This page concerns a transcriptional regulator of the AsnC family from Thermoanaerobacter; the sequence shown may be one domain of it.

Target sequence: MKLDELDFEIMRILQTDGRKSFREIAHILGKPESTIRLRYNQLVANNILRVVAIPDPKQVGFEVMAILCLKVDVVYLQEVAETLAKVEEVRFIAYTSGRYDLIVEIYMKSNDDLIKFMTGFLPQIKGIKECDLSIELKLFKDTYNWMNKA

Starting binder, an 86-residue minibinder: GRSRSRSRSRSRSRSRRGSRTFDADAVLDLAEELSNSSPEEIAAEAEEDFRANKGILFGIRFVTPEQAASWYQSAVNVYREEAAAQ

Computed backbone of the complex, before any changes:
């Protein structure tokens, strides 16, 4: 699928307000509503755009957010990533260059849950050579509107 | 009889607390060692370890002794819960 400027404008609007109606987007952009709906449906069908709700974790009971940095035996890298991807508390996993192989962000309800994960679940995963845990103390920025100017 | 074995085990447990990388076995050993301690004793142990290791415990950088104490208490709570489930 080739993207054009209309596709980018639709996505920029939805990055700010994912519930903005096709009618309103069409009005903003000076296009027919049917055109906006078609483009949106194509963006979603091609996995270019995904519109979801993002609750504030702390206000809904996830009191502990942490970044897990892993060194992983390369033979097990895919398997480790796939195992962690099945864990609902894992929000993000990236294979990275540098000192660590995987960077993982997790949302936990409590320190008790974090410790259960770190001492019970994580050690059962074959191939993890090292693990560093950083508890997030303050979020300075956590946005998904990176296509838009602040 | 048992005091010698436990003394050596505690020494190995304490030596791993200042590790710069996370060590699940060290956390479990800490929790077992403190499993019968009061919250006050657990907090005191955490504060002592915090100072001795300049705030780095089990590969985690703690900012205050109180944060370390809360974490120690959670480790003990998890241990107690697992022991009760057996």
């Amino acid at each position: 699928m080739k993207l054009d400027e209309l596709d980018f404008e639709i996505m920029r609007i939805l990055q700010t307000d994912g519930r903005k109606s096709f009618r309103e987007i069409a009005h903003i952009l000076g296009k027919p509503e049917s055109t906006i709906r078609l483009r949106y449906n194509q963006l979603v069908a091609n996995n270019i755009l995904r519109v979801v709700a993002i609750p504030d974790p702390k206000q809904v009971g996830f009191e502990v957010m942490a970044i897990l940095c892993l060194k992983v035996d390369v033979v097990y890298l895919q398997e480790v990533a796939e195992t962690l991807a099945k864990v609902e508390e894992v929000r993000f996993i990236a294979y990275t260059s540098g000192r660590y192989d995987l960077i993982v962000e997790i949302y936990m309800k409590s320190n008790d849950d974090l410790i259960k994960f770190m001492t019970g679940f994580l050690p059962q995963i074959k191939g993890i050579k090292e693990c560093d845990l950083s508890i997030e103390l303050k979020l300075f920025k956590d946005t998904y509107n990176w296509m838009n100017k602040a | 009889g048992r005091s010698r074995s436990r003394s050596r085990s505690r020494s190995r447990s304490r030596s791993r607390r200042g590790s710069r990388t996370f060590d699940a076995d060290a956390v479990l050993d800490l929790a077992e060692e403190l499993s019968n301690s009061s919250p006050e004793e657990i907090a005191a142990e955490a504060e002592e370890d915090f100072r001795a290791n300049k705030g780095i415990l089990f590969g985690i950088r703690f900012v205050t002794p109180e944060q370390a104490a809360s974490w120690y208490q959670s480790a003990v709570n998890v241990y107690r819960e697992e022991a009760a489930a057996q």

Structures and binding effects here are all computed, not measured: a structure prediction model scored each interface, and each verdict rests on that score.

## Mutant 1: E45R/Q67M

The E45R/Q67M mutant was scored against the starting design, and its predicted binding was judged better. Both replacements were carried forward. Position 67, in binder helix 4, changed most at the interface: Q67 had only grazed target L137, whereas M67 packed against both I135 and L137. A flexible, nonpolar side chain probably suited these two hydrophobic residues better than a polar amide. R45, in helix 3, touched the target no more than E45 had, so its share is unclear. Elsewhere, F22 gained contact with L133 and W71 with I135.

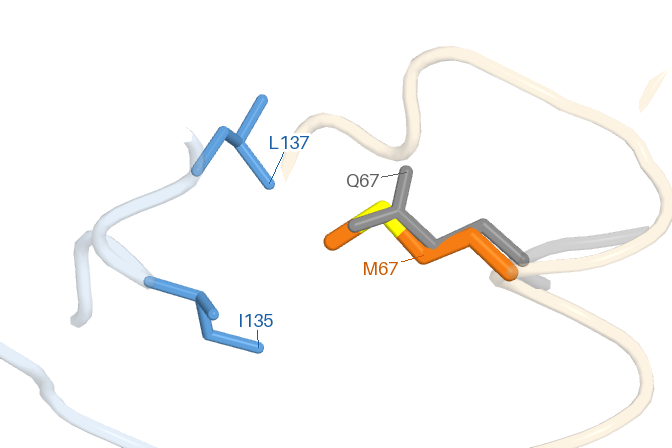
Close-up of Q67M beside target residues I135 and L137, with the old side chain in gray, the new one in orange and the target in blue. The close-ups each come from a single predicted structure, whose polar contacts are dashed; the text counts only contacts that most of the models share.

## Mutant 2: S9D/L28M

Summary line: S9D/L28M and predicted binding to the target. Direction: none, or too little to call. The parent stayed as it was. L28 sat in binder helix 2 and packed on target T119, and M28 kept that contact. The two side chains are both hydrophobic and similar in size, which probably explains why the exchange was tolerated. Position 9, in helix 1, was away from the target with either residue.

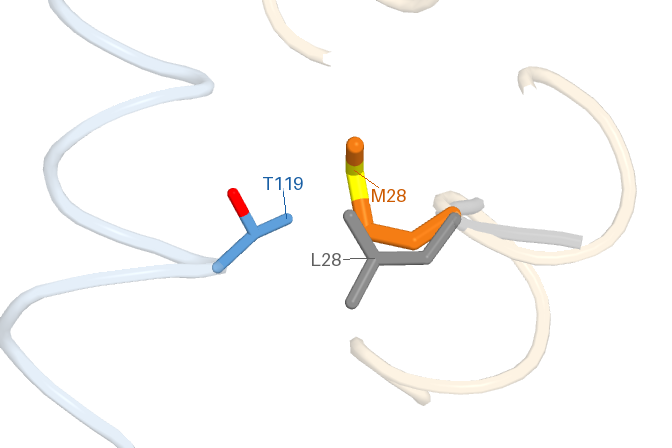
Close-up of L28M beside target residue T119.

## Mutant 3: F22Y/S74R

Due to F22Y/S74R, the interaction was predicted to be severely undermined, and neither replacement was kept. In the parent, the loop residue F22 packed on target M118, C131 and L133, and its backbone hydrogen-bonded with that of C131. S74, in helix 4, packed on N111 and D112 and hydrogen-bonded to D112. The model could not place the mutant with confidence, so its new contacts are unknown. Arginine's charge might have suited D112, but its much larger side chain may not have fitted where serine had been. The tyrosine added a polar hydroxyl to a largely hydrophobic contact, and the two effects cannot be separated.

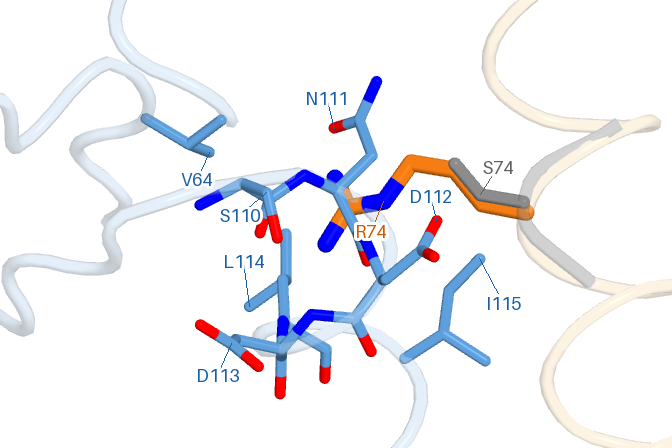
Close-up of S74R, laid onto the earlier design's pose, near target residues N111, D112 and I115.

## Mutant 4: R17Y/V63K

In this binder, R17Y/V63K was predicted to reduce binding, and the parent was retained. V63, a loop residue, packed on target L137, and K63 still did so. The likely drawback was a positive charge placed against a hydrophobic leucine. Position 17, also in a loop, had no steady target contact before or after, though a contribution from R17Y cannot be excluded.

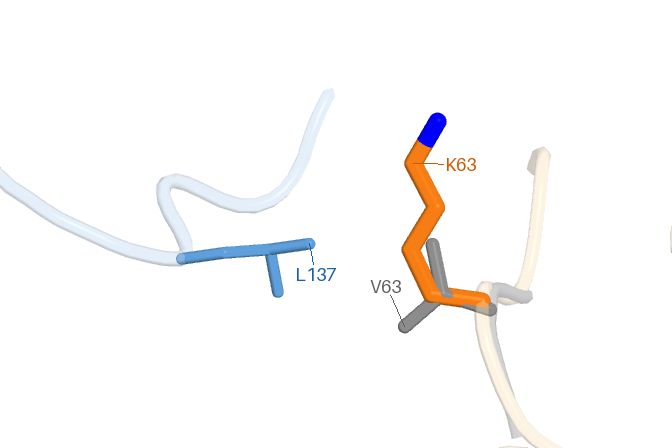
Close-up of V63K beside target residue L137.

## Mutant 5: F22I/I60M

The F22I/I60M mutant was scored against the parent, and its predicted binding was judged far worse. It was dropped. I22 kept every listed contact of F22: M118, C131 and L133, plus the backbone hydrogen bond with C131. M60, in another binder loop, reached further than I60, touching M118 and I135 as well as L133. Meanwhile W71 exchanged its contact with I135 for one with M118. The contact lists do not account for so large a loss, although giving up the aromatic ring at position 22 may have contributed.

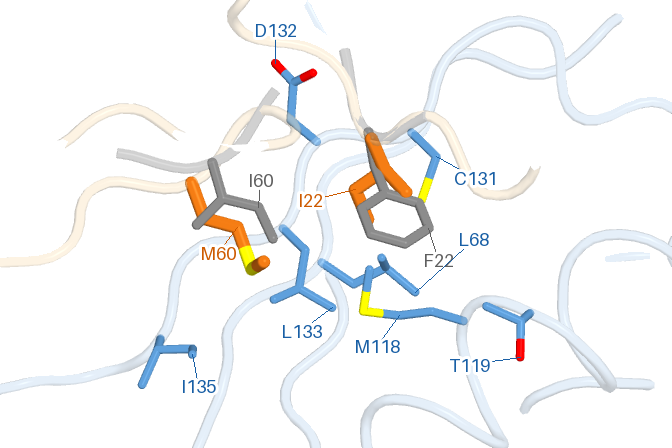
Close-up of F22I and I60M among target residues M118, C131, L133 and I135.

## Mutant 6: T21R/S74K

Summary line: T21R/S74K and predicted binding to the target. Direction: steeply downward. The parent was unchanged. T21, in the loop beside F22, had packed on target E130, while S74 packed on N111 and D112 and hydrogen-bonded to D112. Both replacements brought a positive charge near an acidic residue, which looks favorable on paper. The model nevertheless gave no reliable placement for the mutant. The size of lysine at position 74 is a plausible cause, but T21R was not tested apart from it.

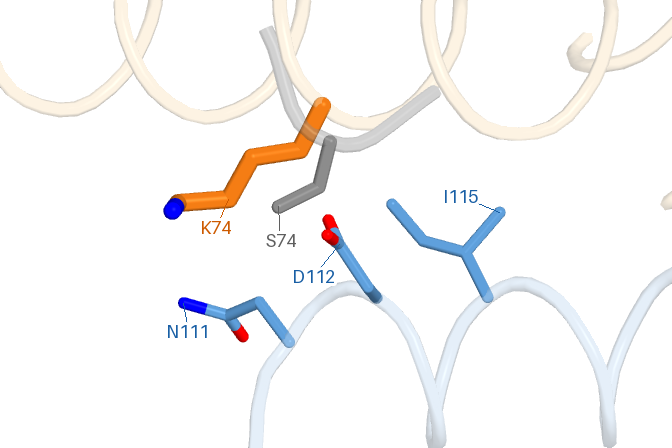
Close-up of S74K near target residues N111, D112 and I115.

## Mutant 7: I60A/A75E

Due to I60A/A75E, the interaction was predicted to be badly undermined, and both replacements were discarded. I60 had packed on target L133; A75, in helix 4, had made only slight contact with I115. The mutant's pose was too uncertain to read. Alanine was probably too small to fill the space isoleucine had occupied against L133, while E75 put a charge near a hydrophobic residue. Either could have done the damage.

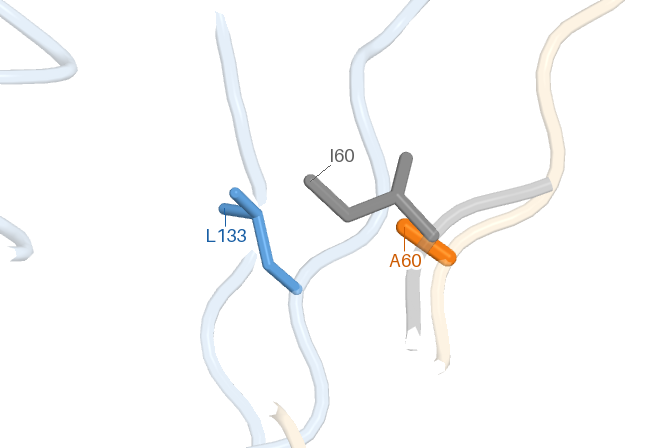
Close-up of I60A, laid onto the earlier design's pose, beside target residue L133.

## Mutant 8: N77H

In this binder, N77H was predicted to improve binding, and H77 joined the parent. The replacement was made alone, so the gain belongs to it. Yet N77, in helix 4, had only brushed against target D112, and H77 did the same, while F22 lost its contact with L133. The contacts do not explain the improvement.

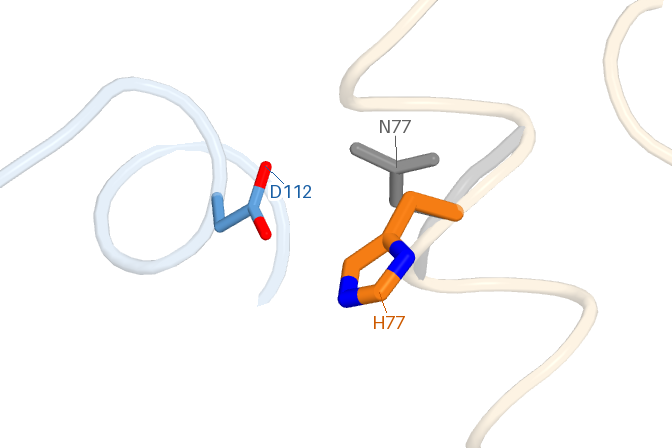
Close-up of N77H beside target residue D112.

## Mutant 9: S5D/S9D/T21A

The S5D/S9D/T21A mutant was scored against the parent, and its predicted binding was judged better. All three replacements were carried forward. T21 had made light contact with target E130 and C131; A21 packed on E130, and its backbone hydrogen-bonded to D132. Nearby, S19 gained a hydrogen bond to E130, and F22 regained L133. The smaller alanine may have let this loop settle closer to the strand. D5 and D9, in helix 1, had no steady target contact, and their effect was not isolated.

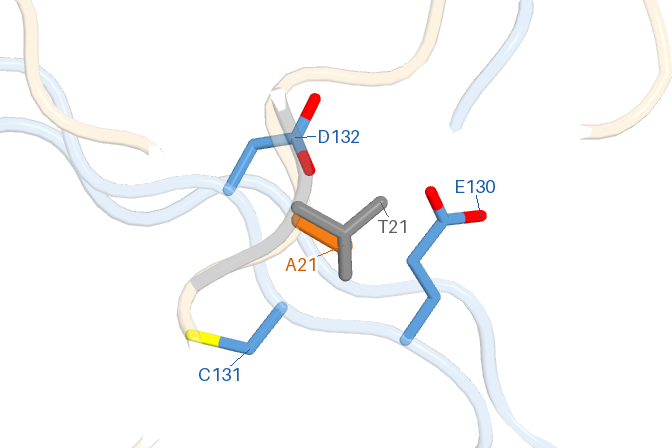
Close-up of T21A near target residues E130, C131 and D132.

## Mutant 10: S74V

Summary line: S74V and predicted binding to the target. Direction: steeply downward. The parent stayed in place. With no other replacement present, the loss can be assigned to position 74. S74 had packed on target N111 and D112 with a hydrogen bond to D112; valine cannot make that bond with its side chain, and it is bulkier. The extra bulk probably mattered, though the mutant had no dependable pose to confirm it.

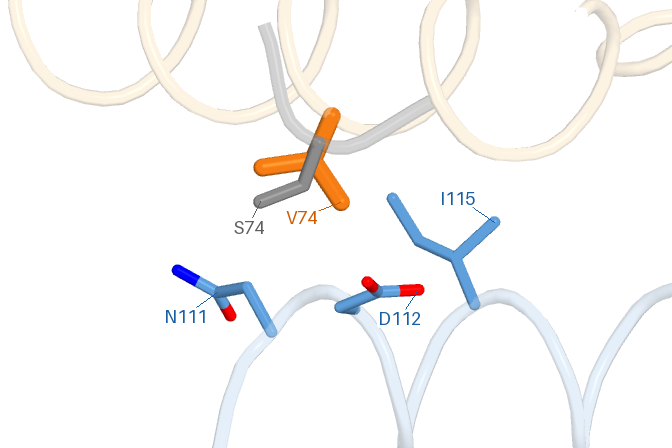
Close-up of S74V near target residues N111, D112 and I115.

## Mutant 11: F22V/G59S

Due to F22V/G59S, the interaction was predicted to be greatly undermined, and the parent was kept. F22 had packed on target M118 and L133 and shared a backbone hydrogen bond with C131. G59, a loop residue, had only slight contact with L133. The mutant could not be placed confidently. Valine is much smaller than phenylalanine and has no ring, so it probably covered less of the hydrophobic surface, but G59S may also have played a part.

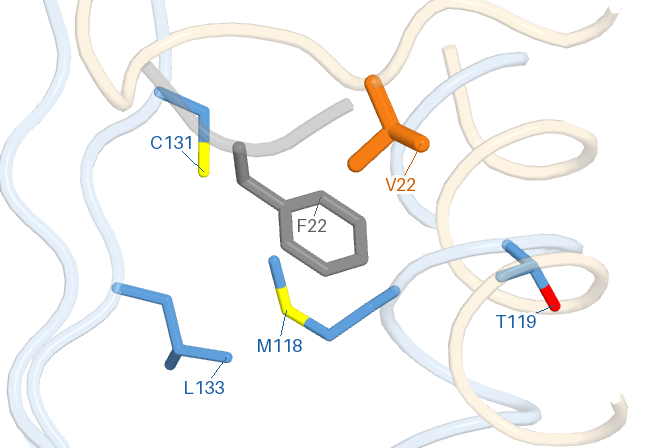
Close-up of F22V, laid onto the earlier design's pose, near target residues M118, C131 and L133.

## Mutant 12: A24L

In this binder, A24L was predicted to reduce binding sharply, and it was not retained. A24, in helix 2, packed on target T119. L24 kept that contact and added P123, but V27 lost its own contact with T119. The larger side chain had probably crowded a close helix contact, costing more than it gained.

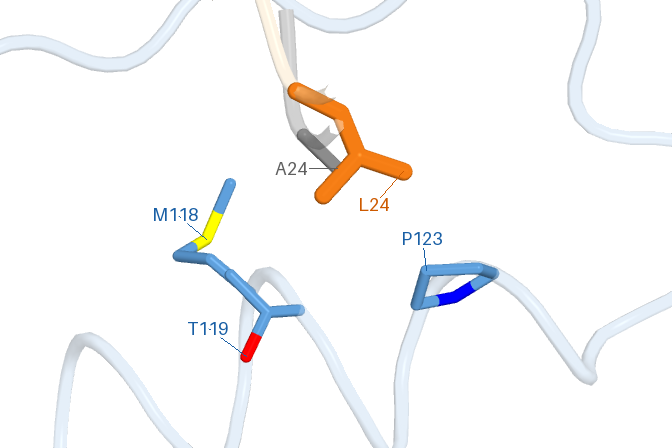
Close-up of A24L near target residues M118, T119 and P123.

## Mutant 13: R20N/A24I

The R20N/A24I mutant was scored against the parent, and its predicted binding was judged worse. The parent was unchanged. I24 touched T119 and P123, and V27 again lost T119. In the loop, R20 had lightly touched target C131, D132, L133 and S134, while N20 brushed only D132; S19 also lost its hydrogen bond to E130. Added bulk at position 24 and a shorter, uncharged side chain at position 20 are both plausible causes.

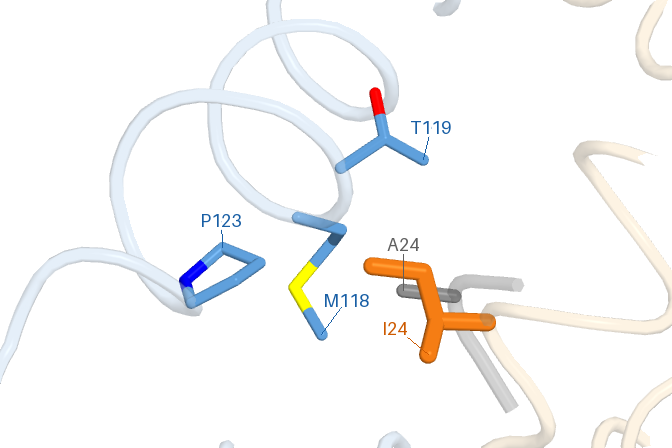
Close-up of A24I near target residues M118, T119 and P123.

## Mutant 14: V78W

Summary line: V78W and predicted binding to the target. Direction: steeply downward. V78 stayed in the parent. In helix 4, V78 packed on target D112, I115 and K116. Tryptophan is also hydrophobic but far larger, and it probably did not fit this contact. No trustworthy pose was available for the mutant.

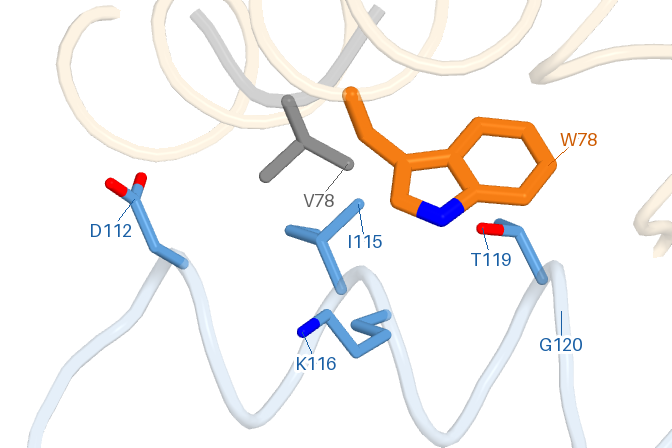
Close-up of V78W near target residues D112, I115 and K116.

## Mutant 15: A21E/I60V/S74A

Due to A21E/I60V/S74A, the interaction was predicted to be essentially undisturbed, and the parent was retained. E21 still packed on target E130 despite the like charge, but S19 lost its hydrogen bond to E130. V60 kept the contacts of I60 with L133 and I135. A74 kept N111 and D112 without the hydrogen bond to D112. W71 gained L114, L133 and I135, which may have offset the losses.

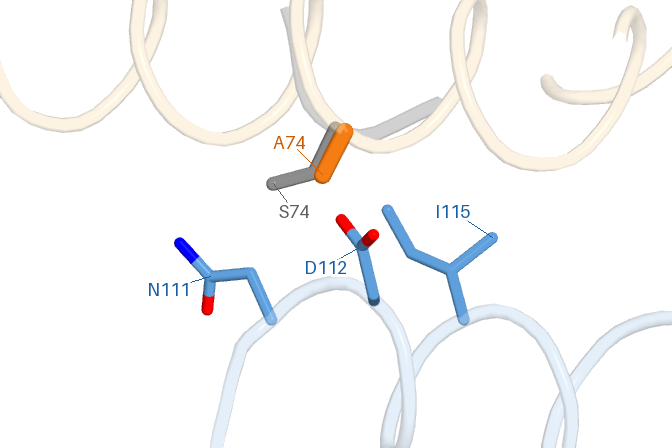
Close-up of S74A near target residues N111, D112 and I115.

## Mutant 16: A21S/F22Y/S74N

In this binder, A21S/F22Y/S74N was predicted to reduce binding drastically, and none of it was kept. The parent's contacts at these positions were A21 with E130 and D132, F22 with M118, C131 and L133, and S74 with N111 and D112. The mutant's own pose was unreliable. Asparagine is polar like serine but larger, so size may again have counted at position 74; the three effects remain entangled.

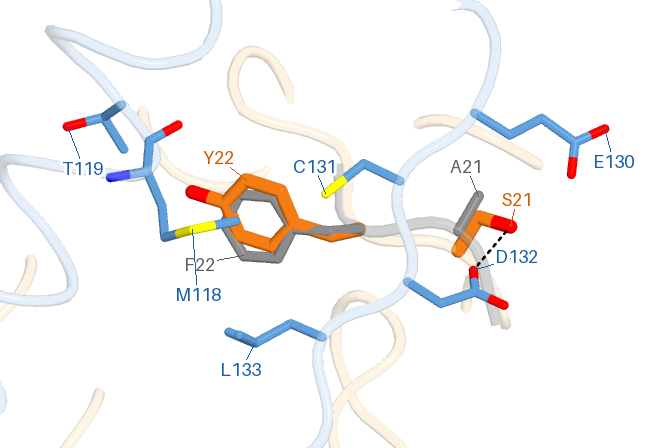
Close-up of A21S and F22Y near target residues M118, E130, C131, D132 and L133.

## Mutant 17: A21V/I60V

The A21V/I60V mutant was scored against the parent, and its predicted binding was judged better. Both replacements were adopted. V21 packed on target E130 but lost the backbone hydrogen bond to D132, and S19 lost its bond to E130. V60 kept L133 and gave up I135. In return, R20 formed a salt bridge with D132, and W71 gained L114 and L133. The new pairing of opposite charges probably helped, though the two replacements were not separated.

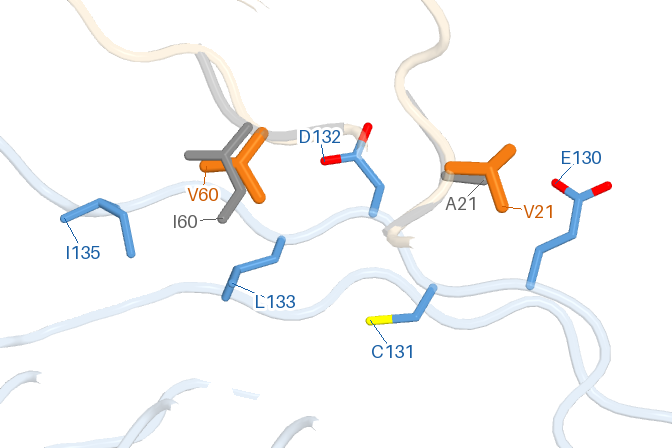
Close-up of A21V and I60V near target residues E130, D132, L133 and I135.

This last mutant was the best overall, with predicted binding far better than the starting design's. It carried S5D, S9D, T21V, E45R, I60V, Q67M and N77H.

Final binder: GRSRDRSRDRSRSRSRRGSRVFDADAVLDLAEELSNSSPEEIAARAEEDFRANKGILFGVRFVTPEMAASWYQSAVHVYREEAAAQ

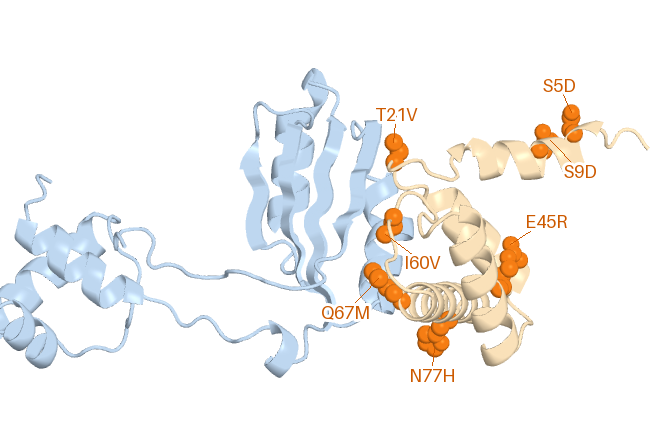
The whole final complex, with the target in pale blue, the binder in pale orange and the side chains that differ from the start as orange spheres.

## What this target wants from a binder

The predictions favored a hydrophobic loop against the target strand. F22 belonged at its center: tyrosine, isoleucine and valine there all accompanied large losses, though never as single replacements. Position 60 seemed to want a mid-sized aliphatic residue, isoleucine or valine; alanine and methionine appeared only in failing pairs. Beside L137, the predictions favored valine at 63 over lysine, and methionine at 67 over glutamine, each with a second change present. An arginine at 20 was worth keeping near D132.

Against the target helices, small side chains were favored where the binder came close. Position 24 wanted alanine, since leucine alone was very costly. Position 74 wanted serine, or perhaps alanine; valine alone was very costly, and larger polar or charged residues also failed in combination. Position 78 wanted valine rather than tryptophan. W71 supplied broad aromatic contact, and E81 paired with K116, but neither was varied.

The main things to avoid were bulk at 24, 74 and 78, and the loss of the ring at 22. A matching charge did not rescue an oversized side chain at 74. The benefit of N77H remained unexplained, and those of E45R, S5D and S9D unproven.